Residue swaps in an antibody Fv against a Helicobacter WXG100 protein

The target was a WXG100 family type VII secretion protein from Helicobacter: MAQAVINPDETEDFTNHLQRFMDDLNDMVNDLNTHFRTLGETWADPKYLEFEEVLKDLEAFLKRFDAEATEQVRWLRRKIQEAREYLGR

The starting binder was an antibody Fv: VH: QVQLVQSGAEVKKPGASVKVSCKASGYSFTSYYIHWVRQAPGQGLEWMGWIDPDDGDTNYAQKVQGRVTMTADTSTSTAYMDLRSLRSDDTAVYYCARSRLWTALEVWGQGTTVTVSS VL: DIVMTQTPLSLSVTPGQPASISCKSSQSLVDDEGDTDFYWYLQKPGQPPQLLIYEVSFRASGVPDRFSGSGSGTDFTLKISRVEAEDVGIYYCMQSVQTPHTFGQGTKVEIK

Predicted complex (target, then binder):
Amino acid sequence: MAQAVINPDETEDFTNHLQRFMDDLNDMVNDLNTHFRTLGETWADPKYLEFEEVLKDLEAFLKRFDAEATEQVRWLRRKIQEAREYLGR
Amino acid sequence: QVQLVQSGAEVKKPGASVKVSCKASGYSFTSYYIHWVRQAPGQGLEWMGWIDPDDGDTNYAQKVQGRVTMTADTSTSTAYMDLRSLRSDDTAVYYCARSRLWTALEVWGQGTTVTVSS
Amino acid sequence: DIVMTQTPLSLSVTPGQPASISCKSSQSLVDDEGDTDFYWYLQKPGQPPQLLIYEVSFRASGVPDRFSGSGSGTDFTLKISRVEAEDVGIYYCMQSVQTPHTFGQGTKVEIK
């Protein structure tokens, strides 16, 4: 008996959602960084530098997440294609 | 809005250099690769290389290796492509484009025309 | 270098009729992870290229469902089920499985 075949339409819906989530997350981080840089034009306080480090750590983490999620999206797309070929779609 | 805006047209003589800029906006500049692709008049697309703005790592097409330098300035969110020892067959429109990893070229700049005339 | 060969190089289509473009690679575009690193781009007149299809068969955001991609290994096809005036331009296939990334020669699509 064959293993369960993924539902390609449901899987594609999730894949598209994940892609949109990653895009939105990058947009939100960019927006935060833009406002933070504006704040830094007039704020002379060691706390600014401390928080700048926190934001850099967040960006590094999010870059790793984006790379891993992109690999998952590519893997899912491969499974969708295989399922559609198997199902004749 | 995610955008890549490139510097203006250049006219150069053979042997000179050109430096094309590509200013990114609307996204986290260090999270994506920047590729450079050129298109000679009436011809197809030719990939020149990519840069990772996060660490400055690059990969150049062998055809332009030794003549090209790609750099990124994260403080201005701007990528640069410097092409040296120009020849007439370097006449082309030069595009920048961004990707996640080295995959699809998802967003493209408007192109920069470089004309090399003897 | 991986050579990408498109056929036809030029295509004249009556509006509302289907079109089909072939792209063949000189070697497999399946990478070590098992992904197929193959893409389609459209360059409309006077514009930069734009991404149409990711990874063989997945439409980029905003691309109408009349565009479909298929293929595997070395043989790939882009189909337009009903060509519209806005589809005019030059279609390029591309591989990113190895550097240098390479494009096909392009297929110019025009309306009769």

The site lay on the target's helices and included a polar patch at Asn26 and Asn30, the aliphatic Val29 and Leu62, the mixed charges of Glu59, Lys63 and Asp66, and a basic cluster of Arg74, Arg77 and Arg78. Binder residues are prefixed H: (heavy chain) or L: (light chain), target residues have no prefix, and numbering is sequential along each chain. All structures and binding changes were computed predictions, and none was measured.

Design 1. H:glycine 26 to asparagine in CDR-H1 was combined with H:aspartate 52 to tryptophan in CDR-H2. The starting binder could not be placed reliably on the target, so its contacts were unknown. Predicted binding weakened relative to the start, which remained the running best. The variant's placement was also uncertain, leaving the loss unexplained.

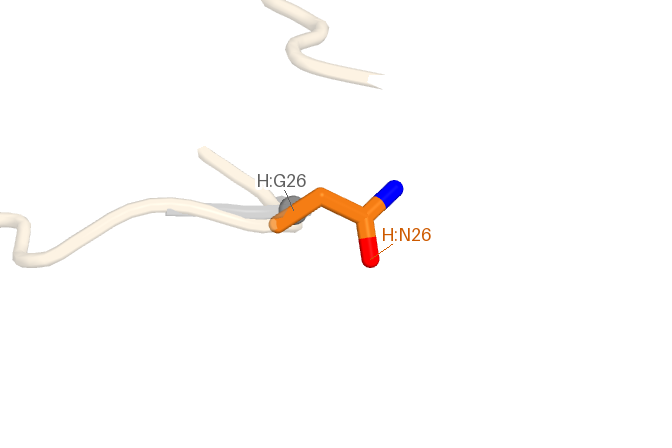
H:glycine 26 to asparagine is shown with the old binder laid onto the new pose, the old residue gray and the new orange; target residues, blue in close-ups, are too distant to appear. Dashes in these pictures mark polar contacts in a single prediction; the text goes by what most predictions agree on, which may be fewer bonds.

Design 2. H:tyrosine 27 to asparagine in CDR-H1 was paired with H:threonine 103 to serine in CDR-H3, again with no known prior contacts. The prediction suggested no real difference in affinity, and neither swap was kept. H:Asn27 made backbone hydrogen bonds to Asn26 and Asn30, to no evident benefit, while H:Ser103 found no consistent partner.

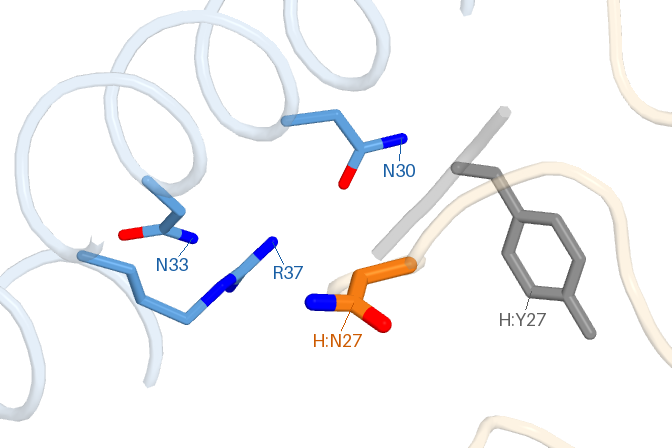
H:tyrosine 27 to asparagine is shown with Asn30, Asn33 and Arg37.

Design 3. H:glycine 26 to glutamine added a polar side chain where contacts were still undefined. Introducing it produced no shift in modelled binding, and it was dropped. The complex remained too uncertain to interpret.

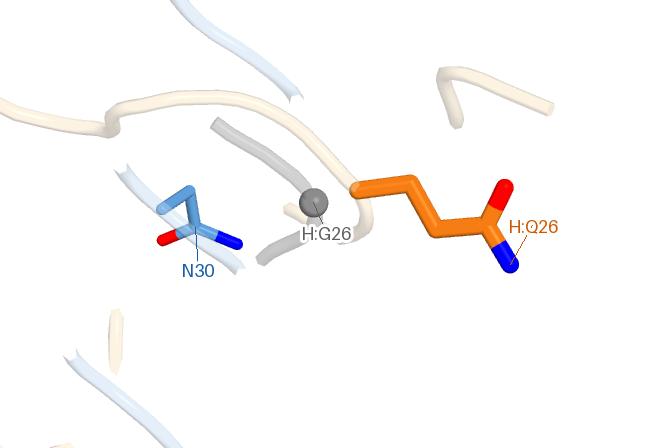
H:glycine 26 to glutamine is shown with Asn30.

Design 4. The H:arginine 100 to glutamine variant was built from the running best, removing a CDR-H3 charge whose partners were unknown. It was predicted to be the weaker binder, so arginine stayed. Its charge or reach may have mattered, but neither complex was reliable enough to show how.

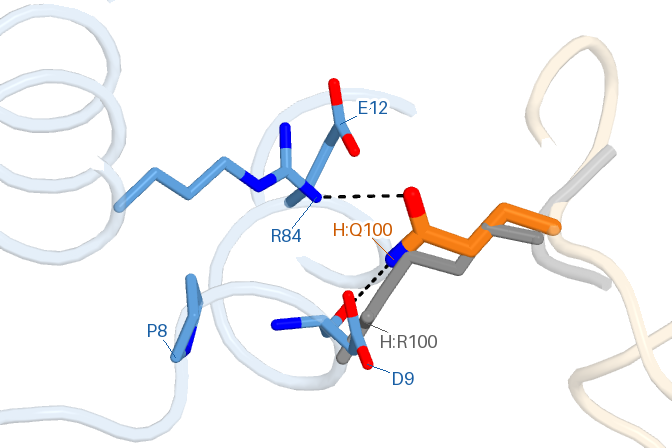
H:arginine 100 to glutamine is shown with Pro8, Asp9, Glu12 and Arg84, the old binder laid onto the new pose.

Design 5. H:serine 31 to valine replaced a small polar CDR-H1 residue with no assignable contacts. The variant was predicted to bind more tightly and became the running best. H:Val31 rested against Leu62, Lys63 and Asp66 in a complex that was now defined. Its branched hydrocarbon probably suited the leucine and the aliphatic stem of the lysine better than a hydroxyl had.

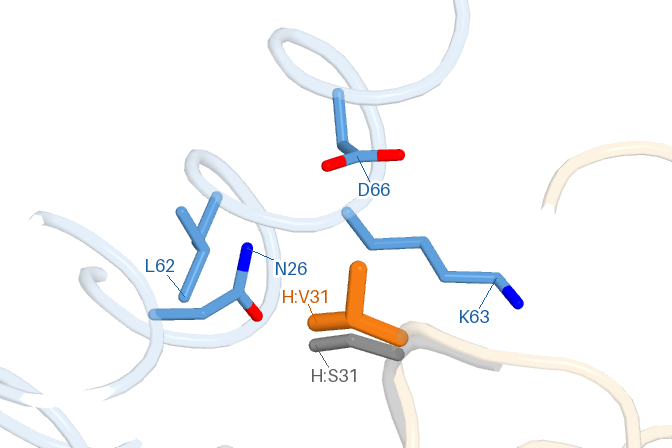
H:serine 31 to valine is shown with Asn26, Leu62, Lys63 and Asp66.

Design 6. H:threonine 30 to glutamine in CDR-H1 accompanied L:glutamate 33 to tryptophan in CDR-L1. The old residues made backbone hydrogen bonds to Lys63 and Arg78, respectively. The computed binding outcome against the running best was a large loss, and both swaps were discarded. The binder no longer had a dependable placement. Exchanging an acid for a bulky ring beside the basic cluster may have contributed, but the swaps were not tested separately.

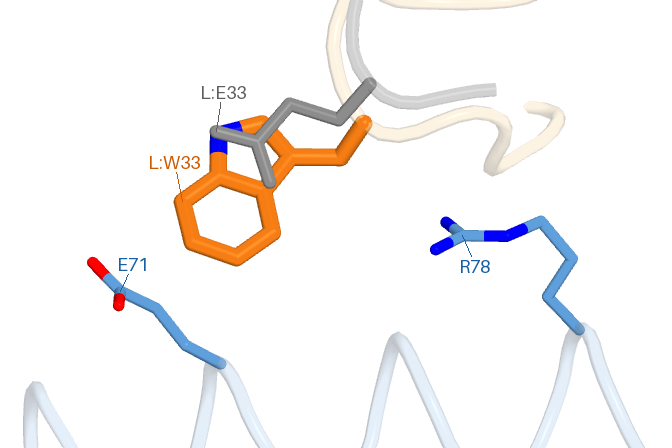
L:glutamate 33 to tryptophan is shown with Glu71 and Arg78, the variant laid onto the earlier design's pose.

Design 7. L:glycine 34 to threonine and L:tyrosine 39 to alanine altered CDR-L1 residues that only grazed Arg78 and Arg74, respectively. Predicted binding weakened relative to the running best, which was retained. The variant's contacts could not be assigned. Since the old residues touched so little, the glycine's flexibility or the tyrosine's bulk may have supported the loop's shape.

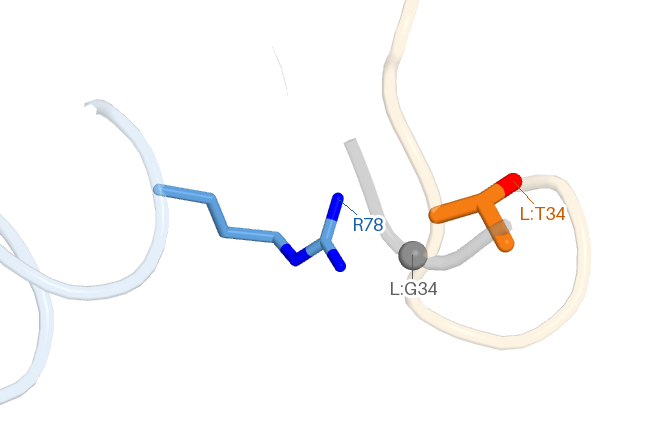
L:glycine 34 to threonine is shown with Arg78.

Design 8. H:serine 28 to proline in CDR-H1 was joined by H:aspartate 54 to leucine in CDR-H2. The serine brushed Asn26, Asn30, Glu59 and Leu62, and the aspartate lay against Lys63. The prediction indicated essentially the same affinity, so neither swap was kept. H:Pro28 packed against Asn26, Val29 and Asn30, and H:Leu54 against Ala60 and Lys63. Hydrogen bonds appeared from H:Thr30 to Glu59 and H:Val31 to Lys63. These gains were perhaps offset by lost packing at H:Tyr32 and H:Thr103 and a broken salt bridge between L:Glu55 and Arg77.

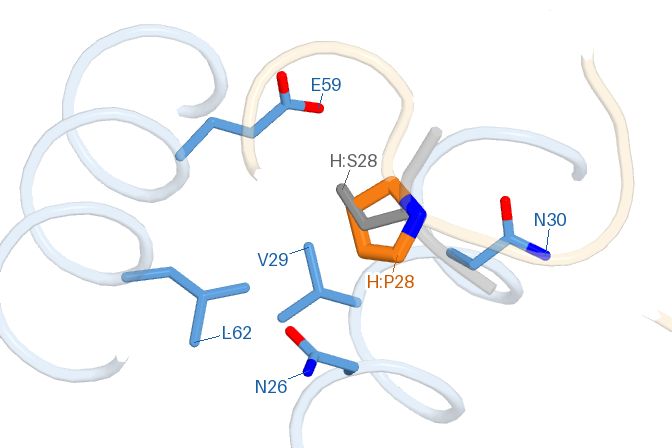
H:serine 28 to proline is shown with Asn26, Val29, Asn30, Glu59 and Leu62.

Design 9. H:tyrosine 32 to leucine removed a CDR-H1 ring that leaned on Asn26. Introducing it improved modelled binding, and it was carried forward. H:Leu32 only skimmed Asn26 and Asp66, but H:Ser28 gained a backbone hydrogen bond to Asn26. The smaller side chain may have let the loop settle. The contacts explained the gain only partly, since CDR-H3 lost packing against Thr70 and Arg74.

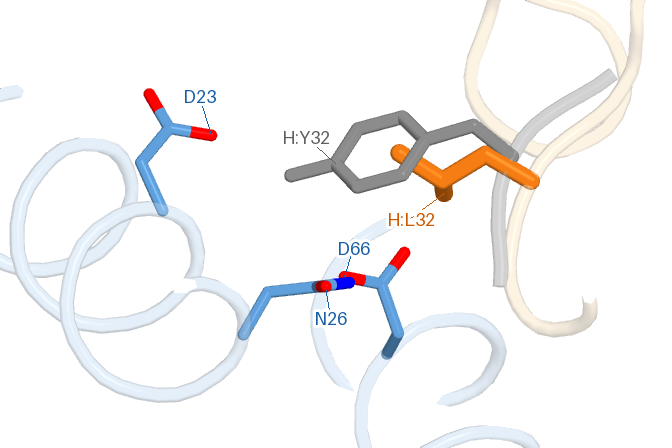
H:tyrosine 32 to leucine is shown with Asp23, Asn26 and Asp66.

Design 10. A variant with H:serine 28 to valine and, in CDR-L1, L:aspartate 35 to asparagine was built from the running best. The serine had hydrogen-bonded to Asn26 and Glu59, and the aspartate had formed salt bridges with Arg74 and Arg78. The variant was predicted to be the stronger binder, and both swaps were kept. H:Val28 retained the backbone bond to Asn26 and nestled among Asn26, Val29, Asn30, Glu59 and Leu62. L:Asn35 still lay against Arg74 and hydrogen-bonded to Arg78. Fuller packing plausibly outweighed the lost salt bridges, although neither swap was isolated.

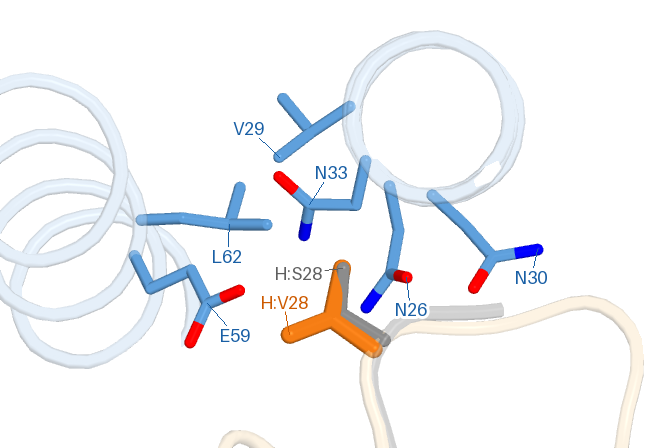
H:serine 28 to valine is shown with Asn26, Val29, Asn30, Asn33, Glu59 and Leu62.

Design 11. H:threonine 30 to arginine and H:aspartate 52 to isoleucine changed residues that held Lys63 through a backbone hydrogen bond and a salt bridge, respectively. This variant was predicted to bind far less tightly than the running best and was rejected. H:Arg30 paired with Glu59, while H:Ile52 made no lasting contact. Losing the original hold on Lys63 was a likely cause, even though H:Asp54 formed a replacement salt bridge to it.

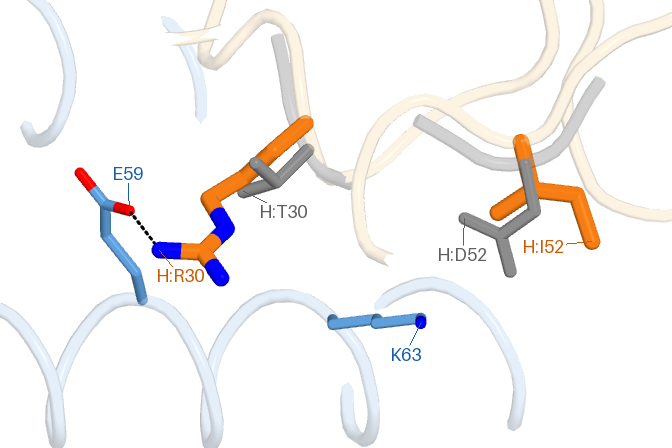
H:threonine 30 to arginine and H:aspartate 52 to isoleucine are shown with Glu59 and Lys63.

Design 12. H:tryptophan 102 to aspartate and H:threonine 103 to aspartate placed adjacent acids in CDR-H3. The tryptophan had made a backbone hydrogen bond to Arg74, and the threonine had lightly touched Thr70 and Arg74. The computed binding outcome against the running best was a gain, and both swaps were adopted. H:Asp102 sat against Thr70, and H:Asp103 had no stable partner. Elsewhere, H:Leu101 met Ala67, L:Asn35 bonded to the Arg74 backbone, and L:Glu55 packed against Arg77. Neither new acid formed a salt bridge, so the benefit may have come from longer-range attraction to the basic cluster or from a closer fit without the large ring.

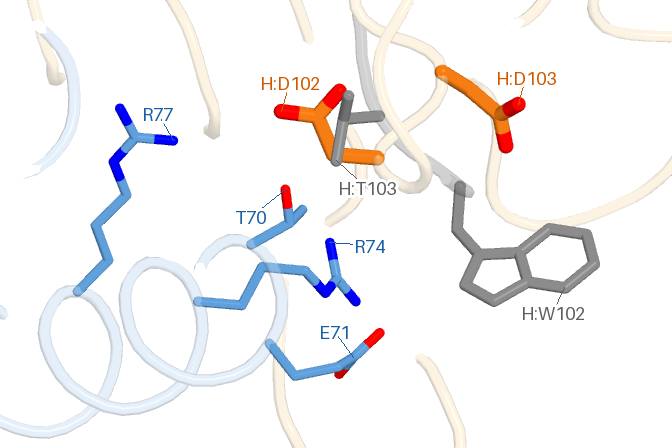
H:tryptophan 102 to aspartate and H:threonine 103 to aspartate are shown with Thr70, Glu71, Arg74 and Arg77.

Design 13. L:aspartate 37 to lysine reversed a CDR-L1 charge that had formed a salt bridge with Arg74. Predicted binding weakened relative to the running best, and aspartate was retained. L:Lys37 lay against Arg74, bringing like charges together. L:Asp31 also lost its salt bridge to Arg74, L:Asn35 its bond to that residue's backbone, and L:Glu55 its packing against Arg77. Repulsion in place of attraction was the probable cause.

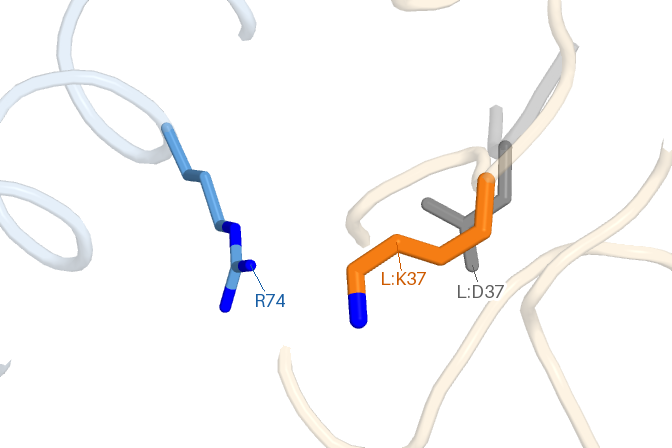
L:aspartate 37 to lysine is shown with Arg74.

Design 14. L:asparagine 35 to tryptophan enlarged a residue that packed against and hydrogen-bonded to both Arg74 and Arg78. The prediction pointed to a loss in affinity, and the swap was dropped. L:Trp35 kept the Arg74 contacts but lost Arg78, while L:Glu55 disengaged from Arg77 and Gln81. The ring was probably too bulky to preserve the surrounding polar network.

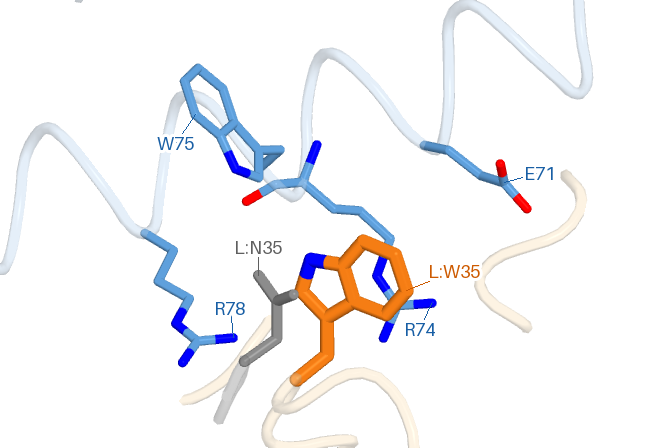
L:asparagine 35 to tryptophan is shown with Glu71, Arg74, Trp75 and Arg78.

Design 15. L:glutamate 55 to aspartate shortened a CDR-L2 acid that formed salt bridges with Arg74 and Arg77 and a backbone hydrogen bond to Gln81. Introducing it left modelled binding about the same, and the running best stood. L:Asp55 kept its salt bridges but lost Gln81. Arg74 lost its bonds to L:Asp31 and L:Asn35 but gained packing from H:Asp102, and a like-charge approach between H:Glu106 and Asp23 disappeared. These changes may have balanced out, with the acid's charge preserved.

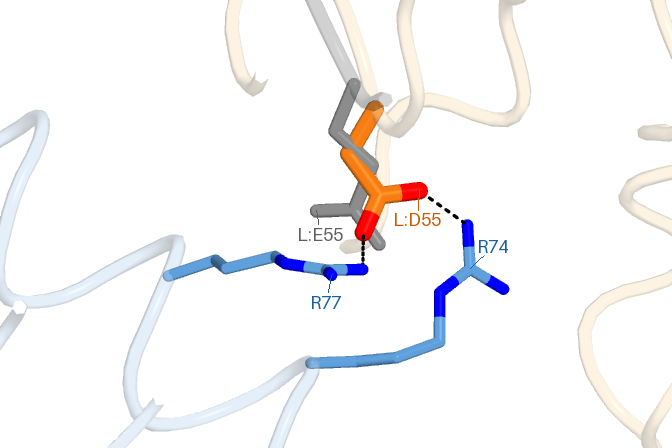
L:glutamate 55 to aspartate is shown with Arg74 and Arg77.

Design 12 was the best overall, with a confidently modelled interface and far better predicted binding than the start. It carried H:Val28, H:Val31, H:Leu32, H:Asp102, H:Asp103 and L:Asn35: VH: QVQLVQSGAEVKKPGASVKVSCKASGYVFTVLYIHWVRQAPGQGLEWMGWIDPDDGDTNYAQKVQGRVTMTADTSTSTAYMDLRSLRSDDTAVYYCARSRLDDALEVWGQGTTVTVSS VL: DIVMTQTPLSLSVTPGQPASISCKSSQSLVDDEGNTDFYWYLQKPGQPPQLLIYEVSFRASGVPDRFSGSGSGTDFTLKISRVEAEDVGIYYCMQSVQTPHTFGQGTKVEIK

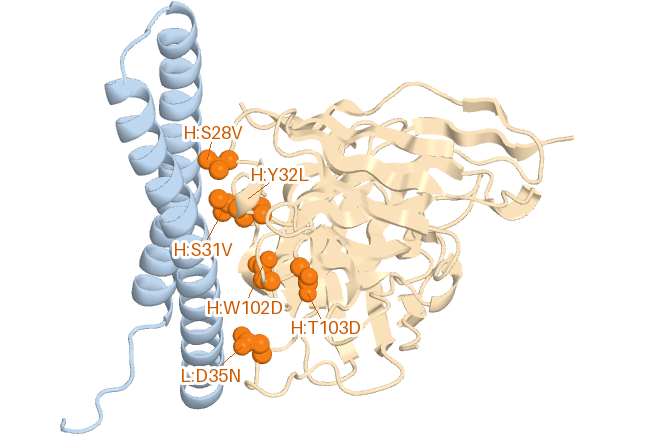
The final complex is shown with the target pale blue, the binder pale orange and side chains that differ from the start as orange spheres.

On the heavy chain, the predictions favored compact aliphatic side chains in CDR-H1, facing the surface around Asn26 and Leu62. H:Val31 and H:Leu32 each helped as single swaps, whereas H:Val28 was supported only as part of a pair. H:Thr30 and H:Asp52 held Lys63, and replacing them together was costly. In CDR-H3, the predictions favored keeping the long, basic H:Arg100, which bridged Asp23 and Asp66 in the final model, and placing aspartates jointly at H:102 and H:103.

On the light chain, they favored acidic and small polar residues facing the arginine cluster. L:Asp31 and L:Asp37 paired with Arg74, either acid at L:55 bridged Arg74 and Arg77, and L:Glu33 and L:Asn35 hydrogen-bonded to Arg78. The aromatic L:Tyr54 and L:Phe58 packed against Arg77 but were never varied. The predictions argued against a positive charge at L:37, tryptophan at L:35 and, on weaker evidence from paired swaps, added bulk at L:33 or L:34 or removal of the L:Tyr39 ring.